Scientist: How does a nanobody cover a site where tryptophans and isoleucines, which favor burial, lie alongside glutamates, which need water or a polar partner? The target is a bacterial PRC-barrel domain-containing protein.

Target sequence: MSITFGDNVRILSSPETDDKGLTGKLGQVYGETTPSVTAVEVIGEVRNDYAINVAIEGIGSELWFAPELLELVDHAEGTEIVIGSYRAVRKADGTWDESGTNTSKEWWQFWK

Starting nanobody: DVQLVESGGGLVQPGGSLRLSCAASGRTSGILAMGWFRQAPGKEREFIGAISWISGSTYYAVSEKGRFTISRDNSKNTLYLQMNSLRPEDTAVYYCAAKRITLTGRKLPVHDYWGQGTLVTVSS

Predicted starting complex, target first:
């Protein structure tokens, strides 16, 4: 089961997640990393040098998890990212629909 | 909180090739897109192209003639720019940029980050 950017996930029970009060909480996937390169702190055992960032509901921070501590809930269909004329909408199949982006103006023109 | 470091610039002869890298570090979660810009002496900063971090789709400035290729390695948070058939007018400082979201409310605020730049000089 592949967890990707934008997915809704639930944090599973483990000694570490139980101790931190994270078990059962919901969140959204905000990224992935190679911990040996980025040196991020990871909750759970790092296998295959891979960790997933989750933005947890009700907490103002993002945390890195071993993938086995995360359960896919759904692909968060309807989630929208809007940056100027750029628009991406999450589809039920876990892909992003960028077709609504207004190409009459380059969306990256507002980089500062 | 996000740091972008360009590398690979230098002196190259006309017609030559050069590959630039941009490594992202720090708070890299939520990066949506990364891109390349350049600024020649006395000119405004010019967009070259960008890649969507979530789809892998590339977008190039209309002025590019297919000599430049943008690619990425998501697992290493690294952006690349392959430049071929270089000309003296390609001489510039090349900048990496990233757009990152942060967690607040229903609409996710977007932040822009810039690297320090790497100098490319095309001269015989």
């Amino acid at each position: 089961m592949s967890i990707t950017f934008g997915d809704n996930v639930r944090i599973l029970s483990s000694p570490e997640t139980d101790d931190k009060g994270l078990t059962g909480k919901l969140g959204q996937v905000y990224g992935e990393t190679t911990p040996s390169v980025t040196a991020v702190e990871v909750i759970g055992e790092v296998r295959n040098d891979y960790a997933i960032n989750v933005a947890i509901e009700g907490i103002g921070s993002e945390l890195w998890f071993a993938p086995e501590l995360l359960e896919l809930v759904d692909h968060a269909e309807g989630t929208e990212i809007v940056i100027g004329s750029y628009r991406a909408v999450r589809k039920a199949d876990g892909t992003w629909d960028e077709s609504g982006t207004n190409t009459s103006k380059e969306w990256w023109q507002f980089w500062k | 909180d996000v740091q972008l470091v360009e590398s690979g610039g230098g002196l190259v002869q006309p017609g030559g090739s050069l590959r630039l890298s941009c490594a992202a570090s720090g708070r890299t979660s939520g990066i949506l897109a990364m891109g390349w810009f350049r600024q020649a002496p006395g000119k405004e900063r010019e967009f070259i192209g960008a890649i969507s971090w979530i789809s892998g789709s590339t977008y190039y400035a209309v002025s590019e003639k297919g000599r430049f290729t943008i690619s990425r390695d998501n697992s290493k948070n690294t952006l690349y720019l392959q430049m071929n058939s270089l000309r003296p007018e390609d001489t510039a400082v090349y900048y990496c940029a990233a757009k990152r979201i942060t967690l607040t409310g229903r609409k996710l605020p977007v932040h822009d980050y810039w690297g320090q730049g790497t100098l490319v000089t095309v001269s015989s």

Colleague: It needs to match each patch in shape and polarity. All structures and binding outcomes here are computer predictions based on a model's assessment of the interface, not measurements. Numbering runs sequentially along each chain, without an antibody scheme.

Scientist: The starting design is the current lead. What does Ala33Tyr + Gly35Phe do to it?

Colleague: That design is a poorer predicted binder. In the binder's CDR1, Ala33 rests against target Trp107 and Gly35 grazes target Trp111. Aromatic rings may crowd those tryptophans, but the variant has no reliable pose to confirm it.

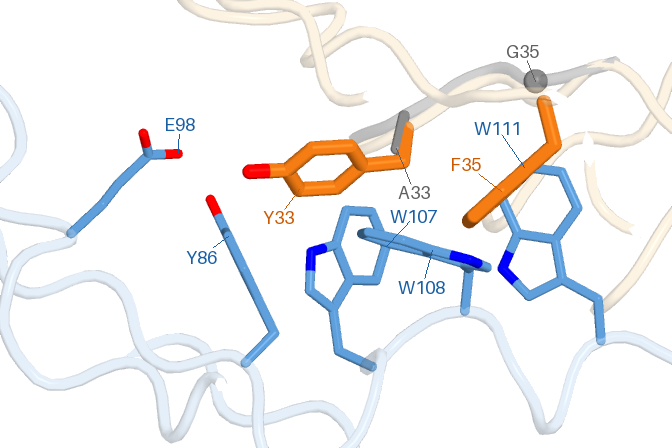
Ala33Tyr + Gly35Phe near target Trp107, Trp108 and Trp111, with old side chains gray, new ones orange and target residues blue. These views use one predicted model apiece and draw its polar contacts as dashes; some don't hold up in repeat predictions, and the text doesn't count them.

Scientist: What about Ile54Val + Val110Leu?

Colleague: Predicted binding is about the same, so the current lead stays. The pose shifts, and binder residue 54 in CDR2 keeps target Trp96 while exchanging Phe5 for Glu98. In CDR3, leucine meets target Ile83 just as valine does.

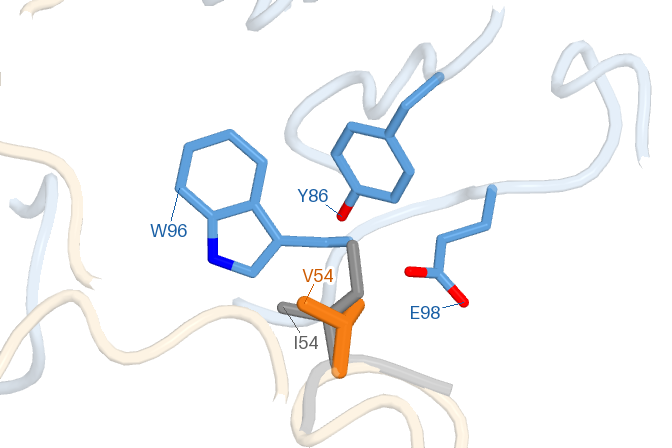
Ile54Val beside target Tyr86, Trp96 and Glu98.

Scientist: And Ser29Leu + Ile54Tyr?

Colleague: It is expected to be a weaker binder. Binder Ser29 in CDR1 hydrogen-bonds to target Asn53 and Glu62, which a leucine side chain cannot do. Tyrosine might also fit badly against target Phe5 and Trp96. Without a dependable pose, either explanation is conjecture.

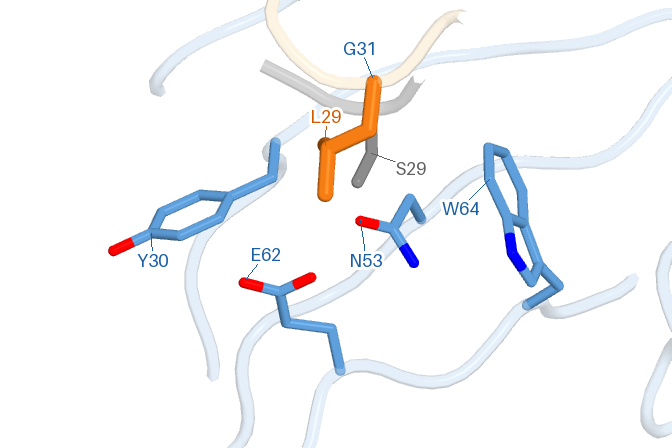
Ser29Leu with target Asn53, Glu62 and Trp64.

Scientist: How does Ile101Phe fare?

Colleague: It makes no appreciable predicted difference and is not kept. This CDR3 isoleucine contacts target Tyr30, and the ring extends that to target Phe5 and Ile81. The contacts don't explain why the broader packing brings no benefit.

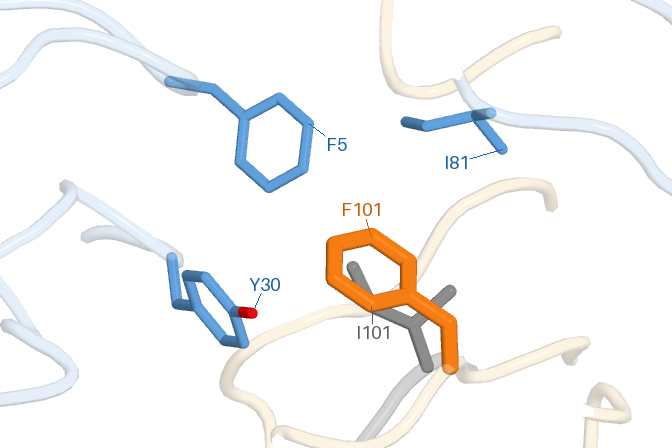
Ile101Phe among target Phe5, Tyr30 and Ile81.

Scientist: What happens with Gly30Ala?

Colleague: Expected binding is roughly unchanged, though doubtful because the variant's placement is uncertain. Binder Gly30 in CDR1 shares a backbone hydrogen bond with target Tyr30. Whether that survives an added methyl group is unclear, and glycine stays.

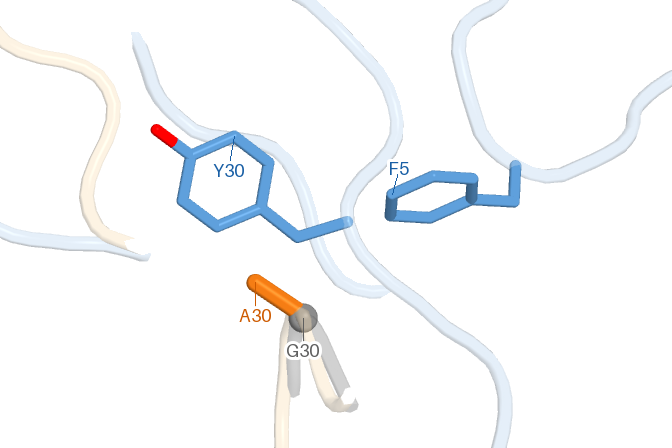
Gly30Ala near target Phe5 and Tyr30.

Scientist: What of Ser29Arg + Ala97Phe?

Colleague: The pair gives a poorer predicted binder. Arginine could in principle pair with target Glu62, but may be too long to preserve serine's hydrogen bonds. Binder Ala97 in CDR3 already lies against target Trp111, where phenylalanine may lack room. No trustworthy structure emerges to distinguish these possibilities.

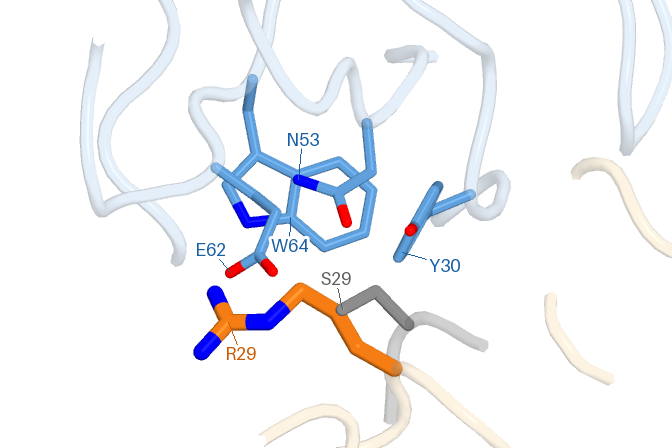
Ser29Arg beside target Tyr30, Asn53, Glu62 and Trp64.

Scientist: And Gly35Val + Leu108Ile?

Colleague: This is a comparable predicted binder, so neither substitution is adopted. Binder Val35 packs against target Trp111, and CDR3 residue 108 goes from skimming target Tyr30 to contacting Ile83. However, binder Phe37 and Ala97 lose that tryptophan and binder Leu32 loses that isoleucine, so gains and losses may cancel.

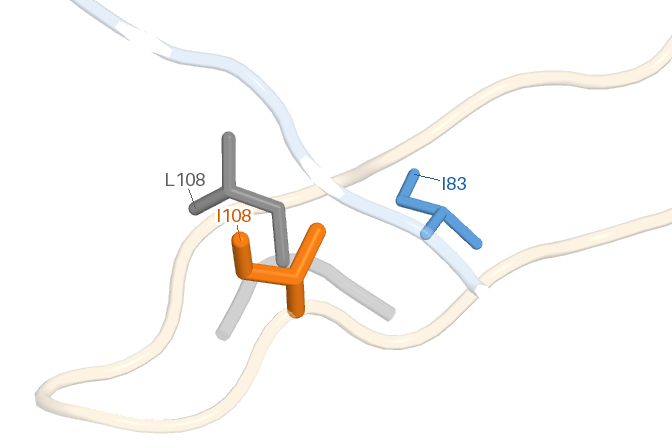
Leu108Ile next to target Ile83.

Scientist: How about Gly35Trp + Lys99Asp?

Colleague: A weaker binder is expected. Binder Lys99 in CDR3 lies against target Ile83, Trp107 and Trp111, a surface suited to its long hydrocarbon stem. Aspartate is short and negatively charged, while tryptophan adds considerable bulk at binder position 35. Either could hurt, but the variant cannot be placed with confidence.

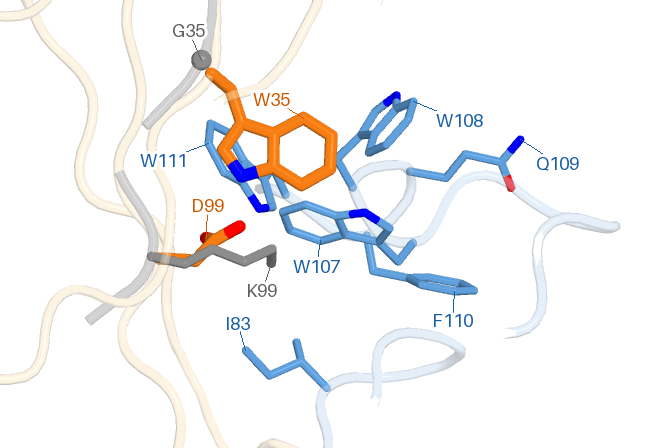
Gly35Trp + Lys99Asp with target Ile83, Trp107, Trp108 and Trp111.

Scientist: What does Ile54Leu do?

Colleague: It yields a better predicted binder, which becomes the current lead. Like isoleucine, leucine contacts target Phe5 and Trp96. Elsewhere, binder Tyr59 gains target Thr103 and binder Leu32 loses target Ile83. Branching farther from the backbone may suit the aromatic patch, though the contacts alone don't explain the gain.

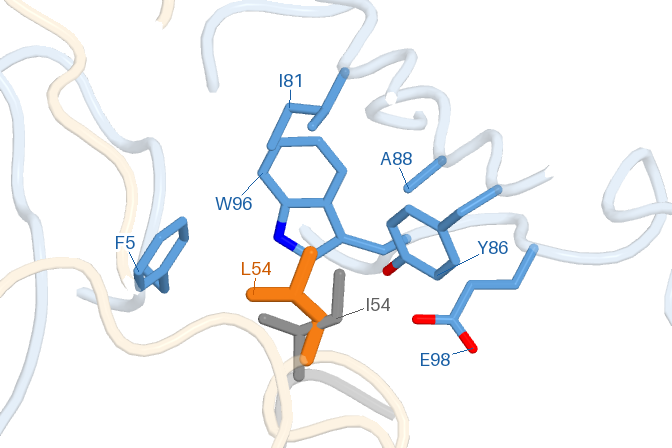
Ile54Leu among target Phe5, Ile81, Tyr86 and Trp96.

Scientist: What about Gly30Trp + Ile51Val?

Colleague: Against the Leu54 design, it is a poorer predicted binder, with no well-defined pose. Binder Ile51 in CDR2 has no consistent target contact. The tryptophan may disrupt the backbone bond to target Tyr30, although an indirect effect of valine remains possible.

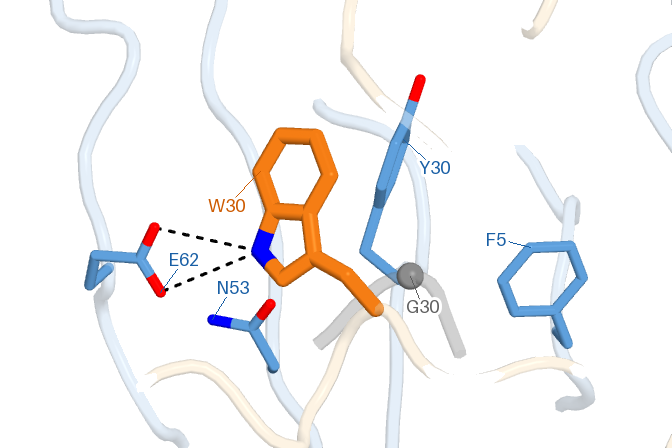
Gly30Trp near target Phe5, Tyr30, Asn53 and Glu62.

Scientist: And Ser29Tyr + Leu103Arg?

Colleague: This design is expected to be a stronger binder, and both substitutions carry forward. Binder Tyr29 retains serine's contact with target Asn53 and hydrogen bond to Glu62, while spreading across target Tyr30, Ser61 and Trp64. A ring bearing a hydroxyl plausibly suits that mixed aromatic and polar patch. In CDR3, Arg103 only brushes target Tyr30, where leucine packs, and binder Arg100 loses its salt bridge to target Glu62. Neither substitution is tested alone, so the credit belongs to the pair.

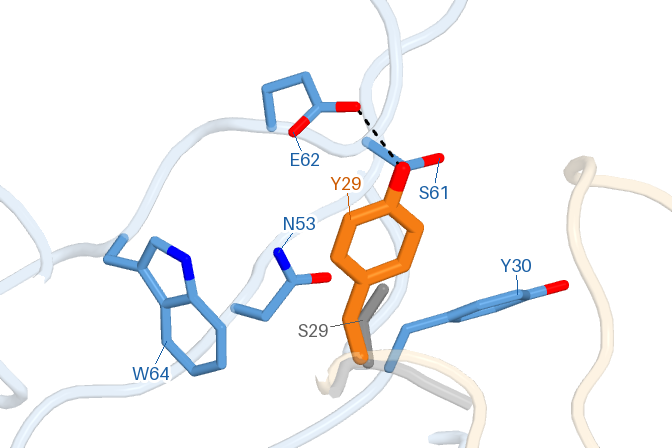
Ser29Tyr with target Tyr30, Asn53, Ser61, Glu62 and Trp64.

Scientist: How does Leu54Gly + Lys99Leu fare?

Colleague: It is a far poorer predicted binder. Glycine gives up binder Leu54's packing against target Phe5, Ile81 and Trp96. Binder Leu99 still meets target Ile83 and Trp111, but lacks lysine's hydrogen bond to the backbone of target Phe110. The pose also moves, and binder Arg27 loses a salt bridge to target Glu62. Any of these losses could contribute.

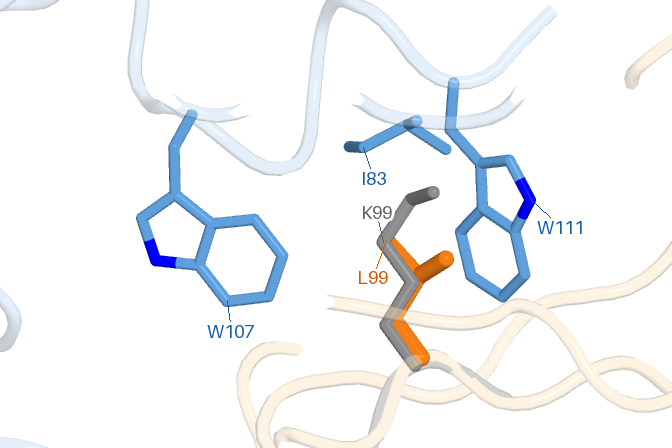
Lys99Leu beside target Ile83, Trp107 and Trp111.

Scientist: What happens with Gly105Val + Tyr113Phe?

Colleague: Predicted binding stays about level, and the current lead stands. In this comparison, CDR3 position 105 has no persistent target contact with either residue, and binder position 113 loses only a glancing touch on target Trp111. That may be why the substitutions matter little.

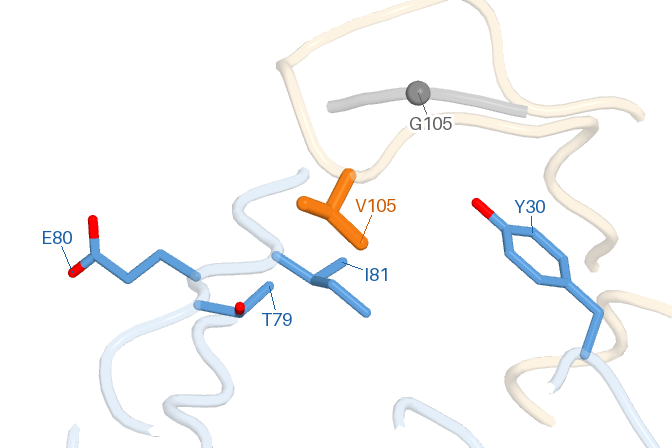
Gly105Val near target Tyr30, Thr79, Glu80 and Ile81.

Scientist: And Ser55Arg + Thr104Val?

Colleague: A similar binder is expected, so the pair is left out. In CDR2, arginine replaces a hydrogen bond to target Glu98 with salt bridges to target Glu98 and Glu106. In CDR3, valine keeps target Ala55 and adds Gln28 and Tyr30. Lost packing elsewhere, including binder Phe37 against target Trp108, may offset this, as may the cost of stripping water from charges.

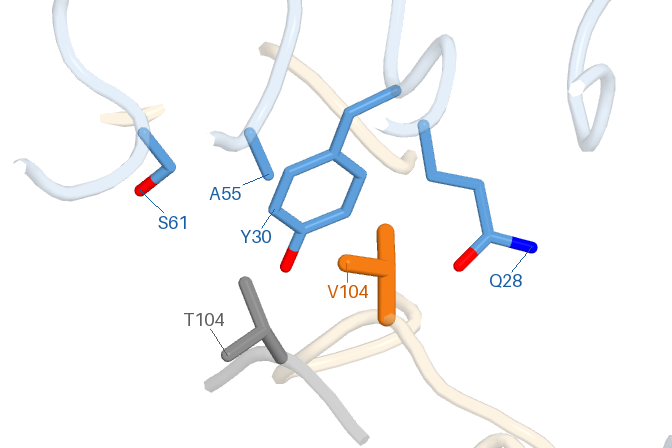
Thr104Val with target Gln28, Tyr30, Ala55 and Ser61.

Scientist: What about Thr102Glu + Val110Phe?

Colleague: The result is a better predicted binder and takes over as the current lead. Neither CDR3 position has a steady target contact beforehand. Now binder Phe110 rests on target Ile83, while binder Glu102 just grazes target Tyr30. Binder Ile101 and Thr104 also gain target Ile81 and Thr79, respectively. The ring may help seat the loop on this nonpolar strand, but its effect is not isolated.

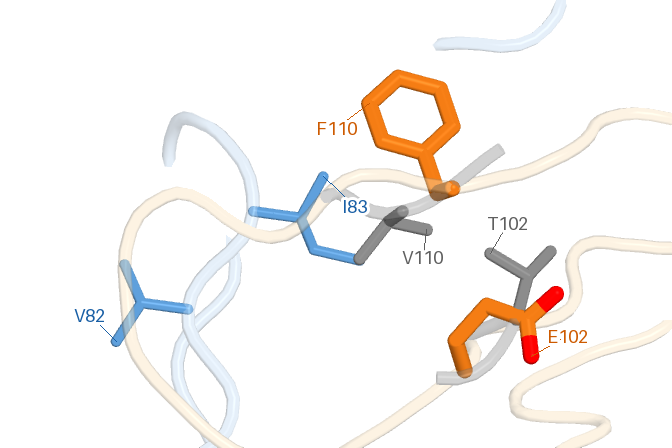
Thr102Glu + Val110Phe with target Val82 and Ile83.

Scientist: How about Ser52Phe + Ala98Trp?

Colleague: It is expected to be a much weaker binder. In CDR2, phenylalanine trades serine's hydrogen bond to target Glu98 for packing against target Ile83, Tyr86 and Ala88. CDR3 residue 98 goes from a faint contact with target Trp111 to a backbone hydrogen bond. But the pose changes, and framework Ser75 loses target Glu32 and Thr33. The added bulk may win local contacts at the expense of overall fit.

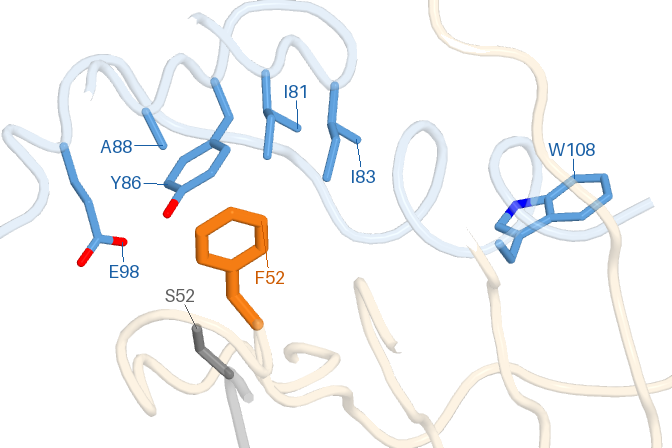
Ser52Phe among target Ile83, Tyr86, Ala88 and Glu98.

Scientist: Which design is best overall?

Colleague: The one carrying Ser29Tyr + Ile54Leu + Thr102Glu + Leu103Arg + Val110Phe. It is a far better predicted binder than the start, with moderate confidence in its modelled interface.

Final sequence: DVQLVESGGGLVQPGGSLRLSCAASGRTYGILAMGWFRQAPGKEREFIGAISWLSGSTYYAVSEKGRFTISRDNSKNTLYLQMNSLRPEDTAVYYCAAKRIERTGRKLPFHDYWGQGTLVTVSS

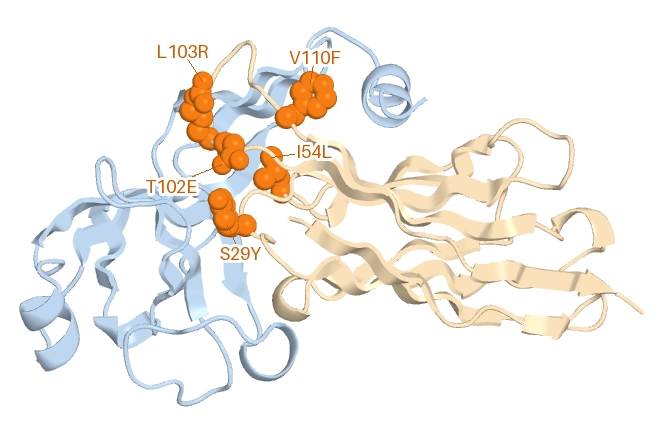
The whole final complex, with the target pale blue, the binder pale orange and side chains that differ from the start as orange spheres.

Scientist: So what does this target want from a binder?

Colleague: The predictions favor leucine at binder position 54, against target Phe5 and Trp96, the only gain traced to a single substitution. With their accompanying substitutions, they also favor tyrosine at binder position 29, across target Tyr30, Glu62 and Trp64, and phenylalanine at binder position 110, on target Ile83.

The favored design keeps binder Ser52 and Ser55 as polar partners for target Glu98. Backbone hydrogen bonds join binder Gly30 to target Tyr30, and binder Gly105 and Lys107 to the target strand around Val82. Target Trp107, Trp108 and Trp111 are covered by the binder's small Ala33 and Ala97, long Lys99, and aromatic Phe37, Phe47, Tyr59 and Trp114.

The predictions disfavor designs with large aromatics at binder positions 30, 33, 35, 52, 97 or 98, leucine or arginine at 29, glycine or tyrosine at 54, or aspartate or leucine at 99. Each warning comes from paired substitutions, so individual blame is uncertain. Extra contacts, even salt bridges, do not by themselves ensure stronger predicted binding.